# Mutating a minibinder against shikimate kinase

The target is shikimate kinase from Paenibacillaceae.

Target sequence: MKGRNVVLIGPMGTGKSTVGKALAEKLGWTFIDTDAVIEKKAGATIPAIFAQQGEPAFRSLESETIVEALQGEQRIVSTGGGAVLAEQNRDAMKAGGFVVALRATEETIISRVGNDDNRPLLQGNAAERVRRLLEERKHAYDFADAMVDTTDKPVEDIVEWIASRLPGGEA

Starting binder: MKEKLTLEQWKNLGKRFQDFVDNGDDESADFLLYIVDKAPPDEENEGYQAFNKLKEKYLKRLAAQ

In silico complex, binder last:
């Protein structure tokens, strides 16, 4: 059951998408980014969903998307950093896959967020905002089945580590 | 490329943001800023310009505390 899918959780800037895509390639599995699926289902970007419908609508779509993604198998499911805050999402993740939390040092996360071309409105206090978010969520990922620090590690090593820990997985 | 938000969408985000700030709900305000950071910049959009002024005022207030 747990070995049929992998769920990647963790804050922004820890490498979920990069690791997730590489793991899917290694296993011959499907990579699913739940934020991308939410946007496809809504026909709108996440900022647009917030603009028109607010956070509760986004969280409802997020929960639906997680449940649907984990009904299948051979999927690497990457989630938004806040998806773990809802108990129903944590329950779905634990029931539907092997949950791996990605970590990185605060410095590494701040550096990656600060240099990300996808942060067009961030100005000034980005580091302080990231620090506040990380503190608020410092225990949010503790329910994971495994935890890996991505700081200064090659993606291939992270992927091999995860693959070697899959329940029942010799692949 | 991701689609730019419309003027109306930027106005709605500004209204939601200011409501959070006015109510002292800094946690919701900060999360909204994080989400808005995913939107493409639109320097010619008056709603984007207005949003940035609200954001700058909020961040300056926090820094003065």
């Amino acid at each position: 059951m747990k070995g049929r899918n992998v769920v990647l959780i963790g804050p922004m800037g820890t490498g979920k998408s990069t690791v997730g895509k590489a793991l899917a390639e290694k296993l011959g599995w499907t990579f699913i980014d739940t934020d991308a699926v939410i946007e496809k289902k809504a026909g709108a970007t996440i900022p647009a969903i917030f603009a028109q419908q607010g956070e509760p609508a986004f969280r409802s779509l997020e929960s639906e998307t997680i449940v649907e993604a984990l009904q299948g198998e051979q999927r690497i499911v990457s989630t938004g950093g806040g998806a773990v805050l809802a108990e129903q999402n944590r329950d779905a993740m634990k029931a539907g896959g092997f949950v791996v939390a990605l970590r990185a040092t605060e410095e590494t996360i701040i550096s990656r967020v600060g240099n990300d071309d996808n942060r067009p409105l961030l100005q000034g206090n980005a580091a302080e905002r990231v620090r506040r978010l990380l503190e608020e969520r410092k225990h949010a990922y503790d329910f994971a089945d495994a935890m890996v620090d991505t700081t200064d590690k090659p993606v291939e090593d992270i992927v091999e580590w995860i693959a070697s820990r899959l329940p029942g997985g010799e692949a | 490329m991701k689609e730019k938000l419309t003027l109306e969408q930027w106005k709605n985000l500004g209204k939601r943001f200011q409501d959070f700030v006015d109510n002292g709900d800094d946690e919701s305000a900060d999360f909204l800023l994080y989400i808005v950071d995913k939107a493409p910049p639109d320097e010619e959009n008056e709603g984007y310009q207005a949003f940035n002024k609200l954001k700058e005022k909020y961040l300056k207030r926090l820094a003065a505390q």

All structures and binding effects here are computed, not measured.

## Variant 1: p.Glu27Met + p.Leu33Tyr

In binder helix 2, Glu27 sits near the target's like-charged Glu136, and Leu33 rests against target Arg129. Predicted affinity decreases, so the starting design remains the baseline. No reliable binding arrangement emerges to explain why.

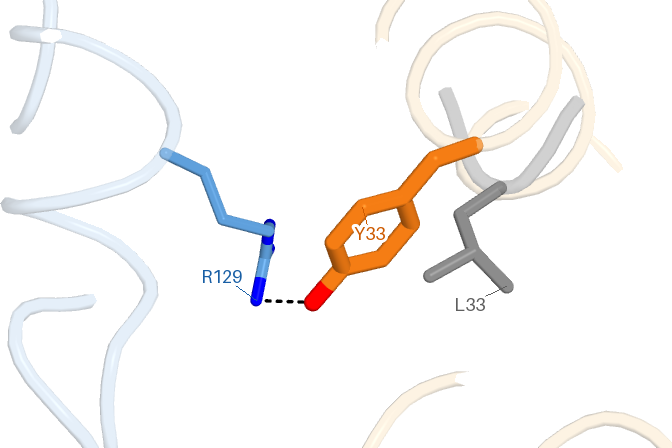
Binder p.Leu33Tyr beside target Arg129, with the old side chain gray, the new one orange and the target blue. The close-ups each come from a single predicted structure, whose polar contacts are dashed; the text goes by what most predictions agree on, which may be fewer bonds.

## Variant 2: p.Ile35Met + p.Leu59Lys + p.Leu62Met

Binder Ile35, in helix 2, meets target Ile46, Pro47 and Phe50. In helix 3, Leu59 contacts target Arg129 and Leu62 grazes target Arg132. The variant is a far poorer predicted binder and cannot be placed confidently. Methionine may fit the hydrophobic patch badly, or lysine may repel Arg129.

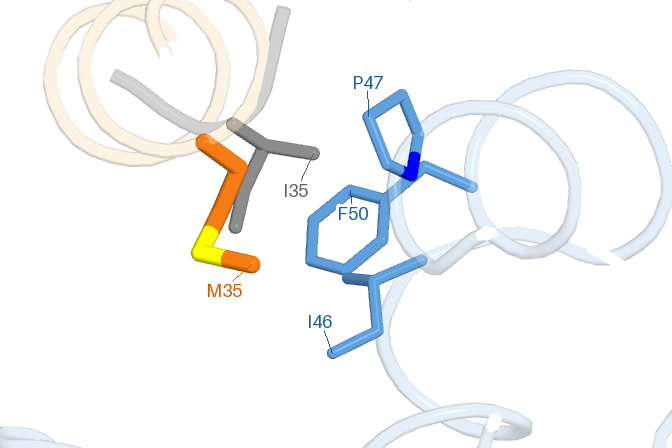
Binder p.Ile35Met with target Ile46, Pro47 and Phe50.

## Variant 3: p.Asn12His + p.Glu27Asp + p.Ile35Leu

Binder Asn12, in helix 1, touches target Ala51; Glu27 neighbors target Glu136, and Ile35 covers the hydrophobic patch. Predicted affinity decreases sharply, leaving the complex uncertain. The patch may prefer isoleucine's branching, although any of the three mutations could be responsible.

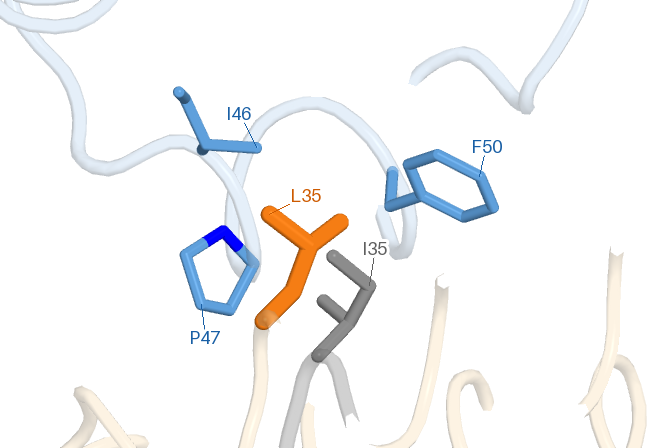
Binder p.Ile35Leu with target Ile46, Pro47 and Phe50.

## Variant 4: p.Glu27Gly + p.Asp37Glu

On binder helix 2, Glu27 lies near target Glu136, while Asp37 forms a salt bridge with target Arg129. This pair is superior by the score and becomes the baseline. Gly27 only brushes target Leu133 and Glu136; the longer Glu37 keeps the bridge and reaches target Leu122. Elsewhere, binder Lys2 pairs with target Glu39, and binder Gln9 meets target Gln52. Reduced repulsion and greater reach may both contribute.

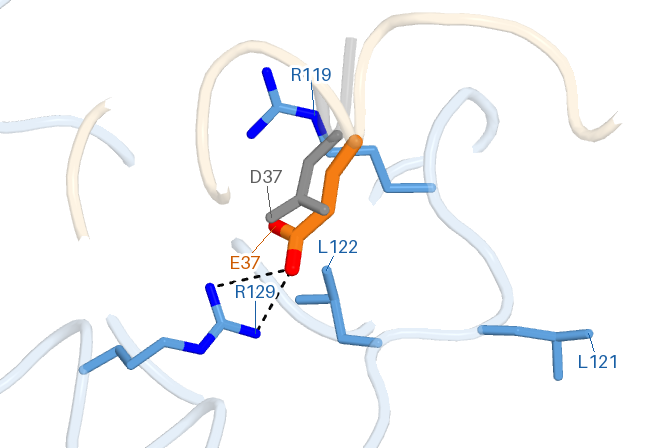
Binder p.Asp37Glu with target Arg119, Leu121, Leu122 and Arg129.

## Variant 5: p.Leu32Val + p.Ile35Leu

Binder Leu32, in helix 2, skims target Phe50, part of the patch that binder Ile35 covers. The result is far inferior by the score, with no dependable structure. A third setback involving Ile35 suggests that its shape matters, though it never changes alone.

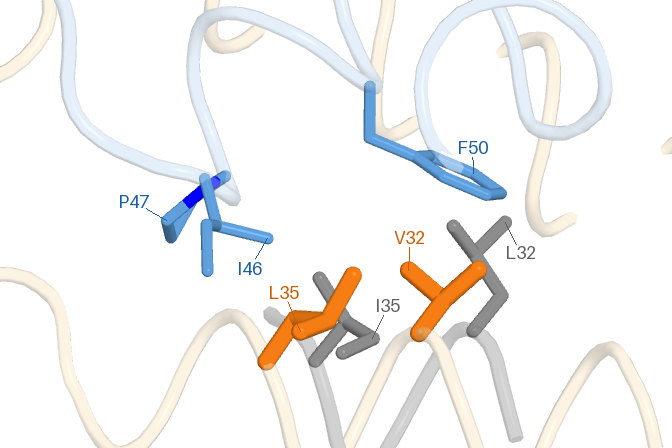
Binder p.Leu32Val + p.Ile35Leu with target Ile46, Pro47 and Phe50.

## Variant 6: p.Asn12Tyr + p.Asp30Tyr + p.Glu37Arg

Binder Asn12 hydrogen-bonds to the target's Ala51 backbone. Binder Asp30 and Glu37 pair with target Arg132 and Arg129, respectively. Predicted affinity decreases steeply, and the binder's placement is unresolved. Removing two acids and adding a positive charge plausibly clashes with this arginine-rich surface.

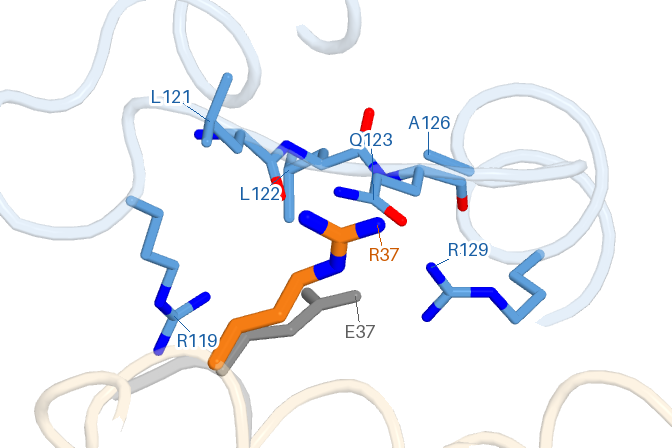
Binder p.Glu37Arg, overlaid on the baseline pose, near target Arg119, Leu122 and Arg129.

## Variant 7: p.Leu5Tyr + p.Leu62Asp

Binder loop residue Leu5 lies against target Pro47 and Ala48; Leu62 lightly touches target Arg132. This is a much poorer predicted binder. Tyrosine may be too bulky, but no trustworthy complex is available to check.

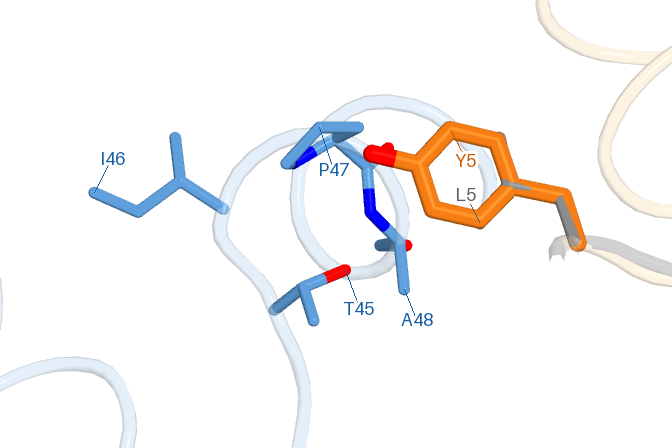
Binder p.Leu5Tyr, overlaid on the baseline pose, near target Thr45, Ile46, Pro47 and Ala48.

## Variant 8: p.Asn12Tyr + p.Ala63Leu

Binder Asn12 bonds to the target's Ala51 backbone, and Ala63, in helix 3, just reaches target Asn125. By the score, the variant is far inferior. Its geometry is uncertain, but every ring tried at position 12 accompanies a large loss, hinting that a small polar residue fits better.

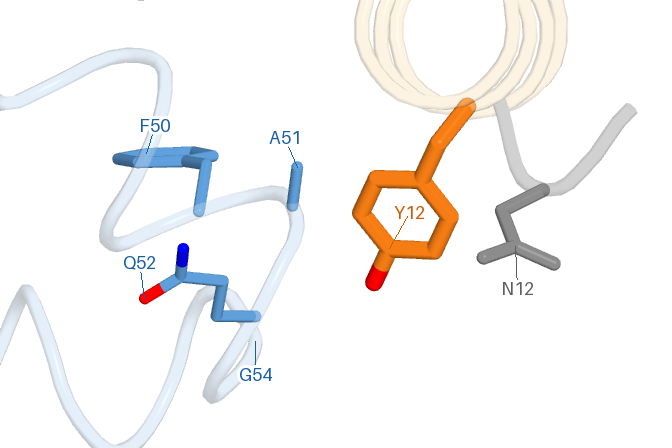
Binder p.Asn12Tyr with target Phe50, Ala51, Gln52 and Gly54.

## Variant 9: p.Tyr34Phe + p.Leu59Asp

Binder Tyr34, in helix 2, contacts target Met12 and hydrogen-bonds to target Arg119. Binder Leu59 leans on target Asn125 and Arg129. Predicted affinity increases, and both mutations join the baseline. Phe34 gives up the hydrogen bond and nestles among target Met12, Arg129, Val130 and Leu133. Asp59 keeps a backbone hydrogen bond to Asn125 and gains a salt bridge with Arg129. Better ring burial, charge pairing or both may explain the gain.

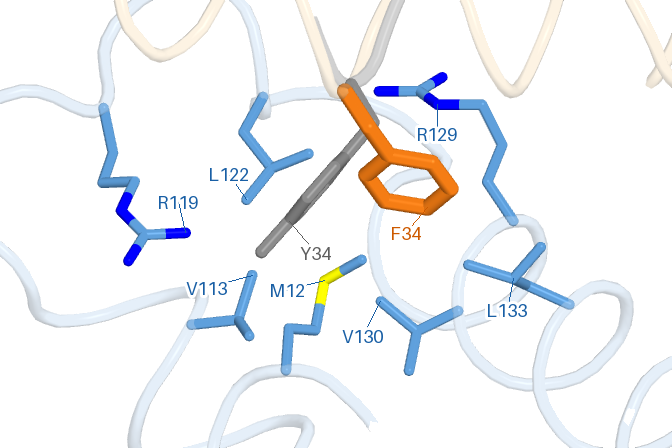
Binder p.Tyr34Phe with target Met12, Arg119, Arg129, Val130 and Leu133.

## Variant 10: p.Leu33Ile + p.Pro41Leu

Binder Leu33 touches target Arg129, while loop residue Pro41 has no consistent partner. Predicted affinity is essentially unchanged, and the baseline stays. Ile33 retains the contact; new ones between binder Leu41 and target Pro120, and binder Lys2 and target Thr45, bring no evident benefit.

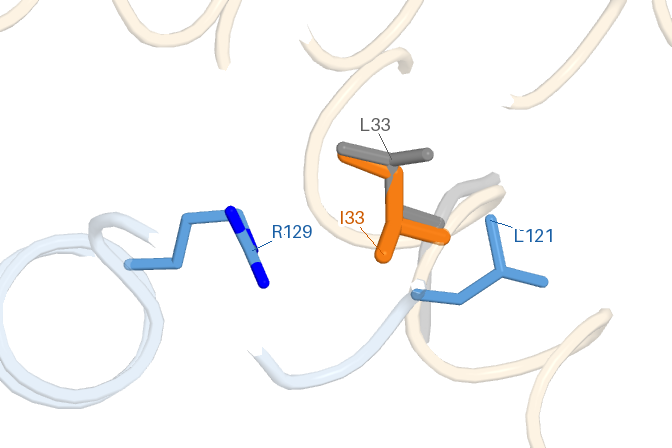
Binder p.Leu33Ile with target Leu121 and Arg129.

## Variant 11: p.Leu5Arg + p.Arg16Val

Binder Leu5 covers target Pro47 and Ala48. Arg16, in helix 1, hydrogen-bonds to the target backbone at Phe50, Ala51 and Gln52. A far poorer predicted binder results, with no settled orientation. Valine's side chain cannot make those bonds, and arginine probably suits the nonpolar spot poorly.

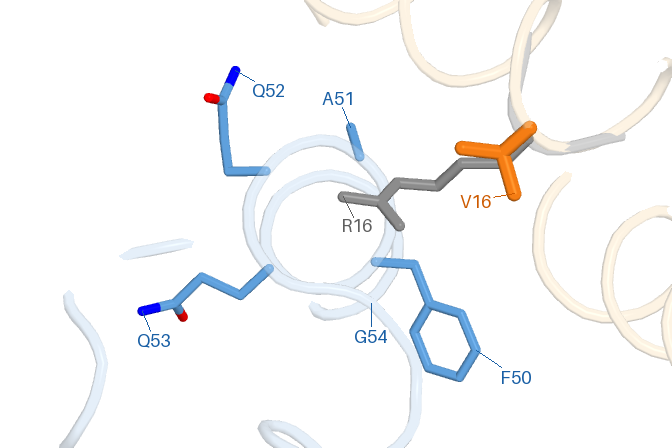
Binder p.Arg16Val, overlaid on the baseline pose, beside target Phe50 through Gly54.

## Variant 12: p.Asp19Ala + p.Leu33Ile + p.Leu62Arg

Binder Asp19, in helix 1, makes no lasting target contact; Leu33 meets target Arg129, and Leu62 grazes target Asn125 and Arg132. The trio is superior by the score and is carried forward. Ala19 stays unengaged, Ile33 keeps its partner, and Arg62 lies against Arg132 despite their like charges. These contacts do not explain the improvement.

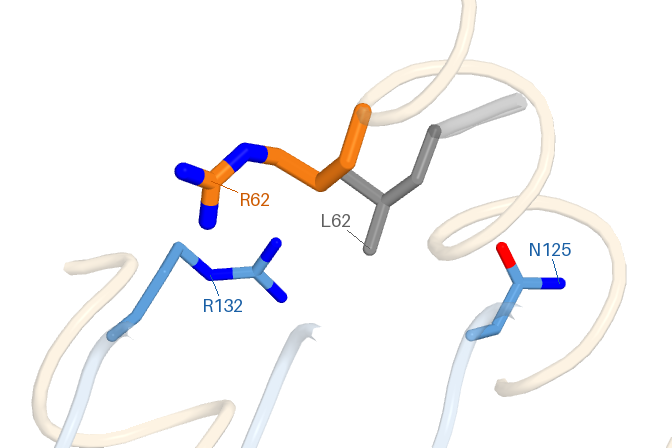
Binder p.Leu62Arg with target Asn125 and Arg132.

## Variant 13: p.Glu3Pro + p.Gln9Met + p.Ser28Arg

Binder Glu3, in a loop, and Ser28, in helix 2, lack stable partners; Gln9, in helix 1, touches target Ala51 and Gln52. Predicted affinity increases, making this the baseline. Pro3 meets target Thr45, Met9 adds target Ala48, and Arg28 forms a salt bridge with target Glu55. Broader nonpolar contact and the new charge pair could each help.

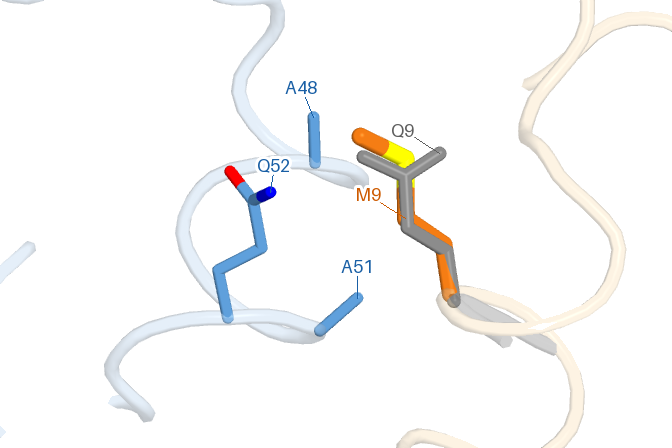
Binder p.Gln9Met with target Ala48, Ala51 and Gln52.

## Variant 14: p.Met9Gln + p.Asp30Asn + p.Phe34Tyr

Binder Met9 spans target Ala48, Ala51 and Gln52; Asp30 pairs with target Arg132; Phe34 contacts target Arg129, Val130 and Leu133. The variant is inferior by the score. Gln9 loses Ala48, neutral Asn30 loses the salt bridge, and Tyr34 touches target Met12 and Leu133. Binder Arg28's bridge also disappears, so the cost may be shared.

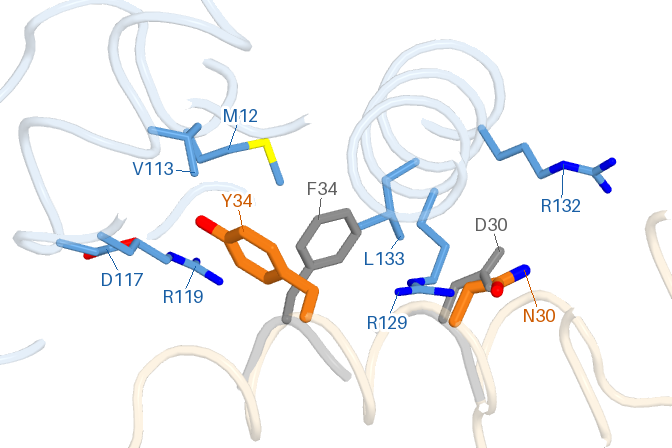
Binder p.Asp30Asn + p.Phe34Tyr with target Met12, Arg119, Arg129, Arg132 and Leu133.

## Variant 15: p.Phe17Leu + p.Glu56Ala

Neither binder Phe17, in helix 1, nor Glu56, in helix 3, consistently reaches the target. Predicted affinity holds about level, and the baseline is kept. The replacements are equally unengaged, which probably explains the indifference.

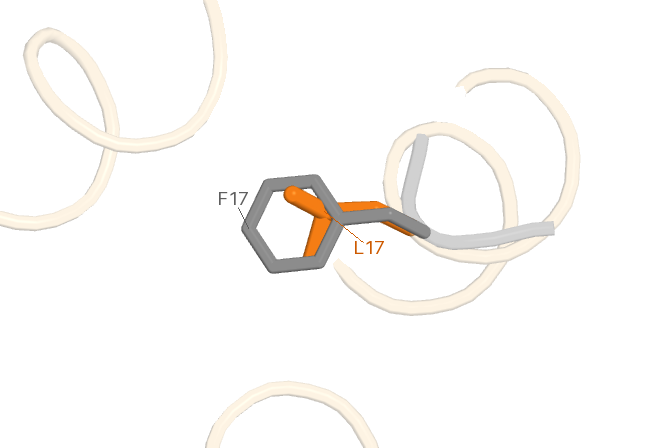
Binder p.Phe17Leu, with no target residue near enough to draw.

## Variant 16: p.Arg16Glu + p.Ile33Met + p.Ile35Glu

Binder Arg16 bonds to the target backbone, Ile33 touches target Arg129, and Ile35 covers the hydrophobic patch. Predicted affinity decreases greatly. Met33 preserves its contact, but Glu16 shifts to target Gly54 and the Glu55 backbone, and Glu35 only skims target Ile46 and Pro47. Lost hydrogen bonds and a charge on a nonpolar surface are likely causes.

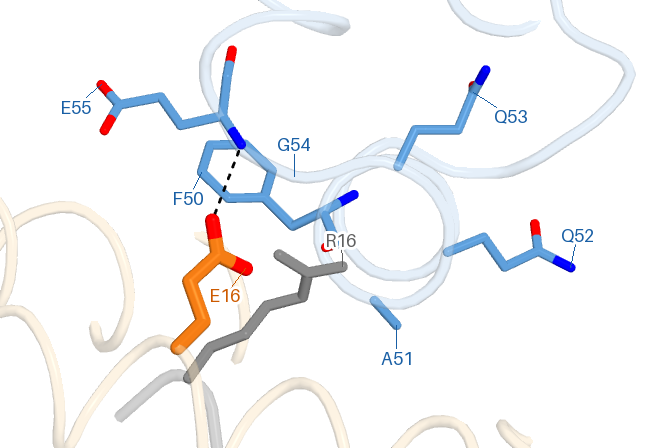
Binder p.Arg16Glu beside target Phe50 through Glu55.

## Variant 17: p.Asp30Asn + p.Ala39Glu

Binder Asp30 touches target Arg129 and bridges to target Arg132; loop residue Ala39 rests on target Pro47. This pair is far inferior by the score. Asn30 again loses the bridge, and Glu39 scarcely reaches Pro47. Position 30 may need its charge, and position 39 a small nonpolar group.

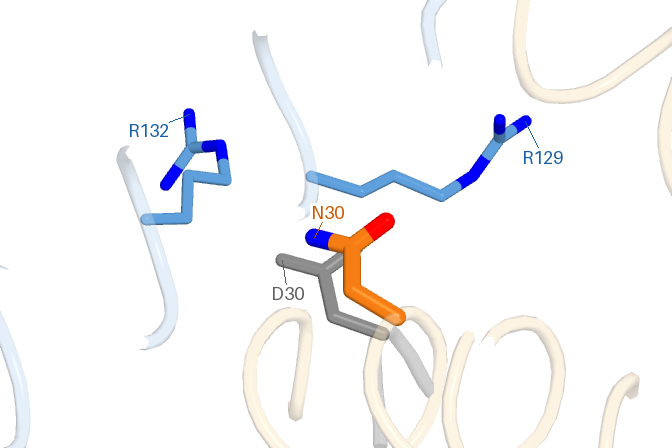
Binder p.Asp30Asn with target Arg129 and Arg132.

## Variant 18: p.Leu13Trp + p.Ile33Gly

Binder Leu13, in helix 1, sits against target Phe50 and Ala51, and Ile33 against target Arg129. The variant is a much poorer predicted binder. Trp13 adds target Pro47, but binder Leu5, Met9 and Asn12 lose contacts, and Gly33 hardly touches Arg129. Tryptophan may displace its neighbors, while glycine may loosen helix 2.

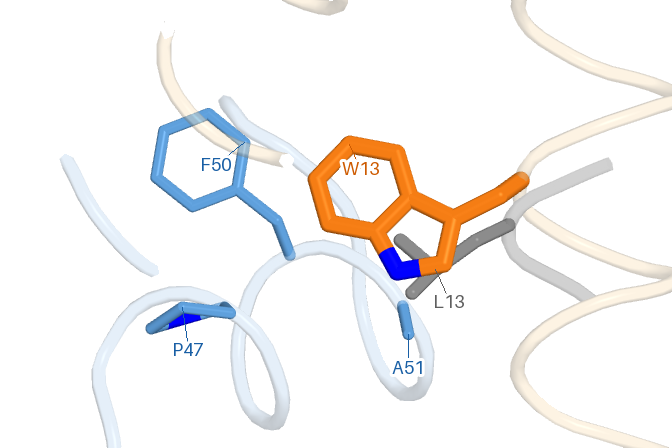
Binder p.Leu13Trp with target Pro47, Phe50 and Ala51.

## The resulting design

Variant 13 is best overall and a far better predicted binder than the start. It combines the mutations of variants 4, 9, 12 and 13.

Final binder: MKPKLTLEMWKNLGKRFQAFVDNGDDGRADFLIFIVEKAPPDEENEGYQAFNKLKEKYDKRRAAQ

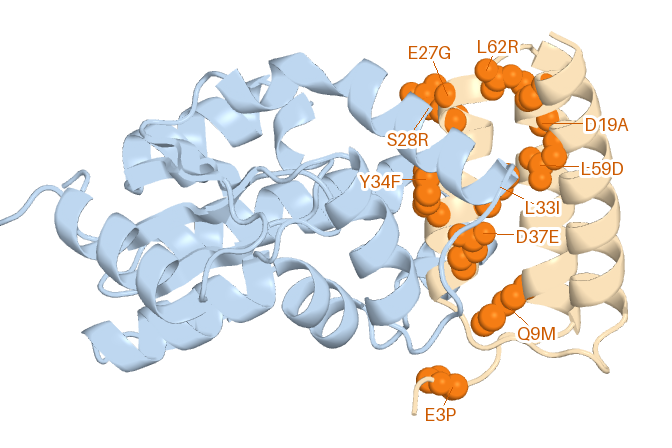
The final complex, with the target pale blue, the binder pale orange and side chains differing from the start as orange spheres.

## What this target wants

Because mutations come in groups, individual preferences are inferred. Along target Thr45 to Gln52, the predictions favor nonpolar side chains: binder Pro3, Leu5, Met9, Leu13, Phe31, Leu32, Ile35 and Ala39. Binder Asn12 and Arg16 supply hydrogen bonds to the target backbone, and Arg28 complements target Glu55.

Facing target Arg119, Arg129 and Arg132, the predictions favor acids at binder positions 30, 37 and 59, alongside leucine or isoleucine at 33 and phenylalanine at 34.

They disfavor replacing binder Ile35 or Arg16, neutralizing Asp30, reversing the charge at 37, or placing bulky residues at 5, 12 or 13, glycine at 33 or glutamate at 39.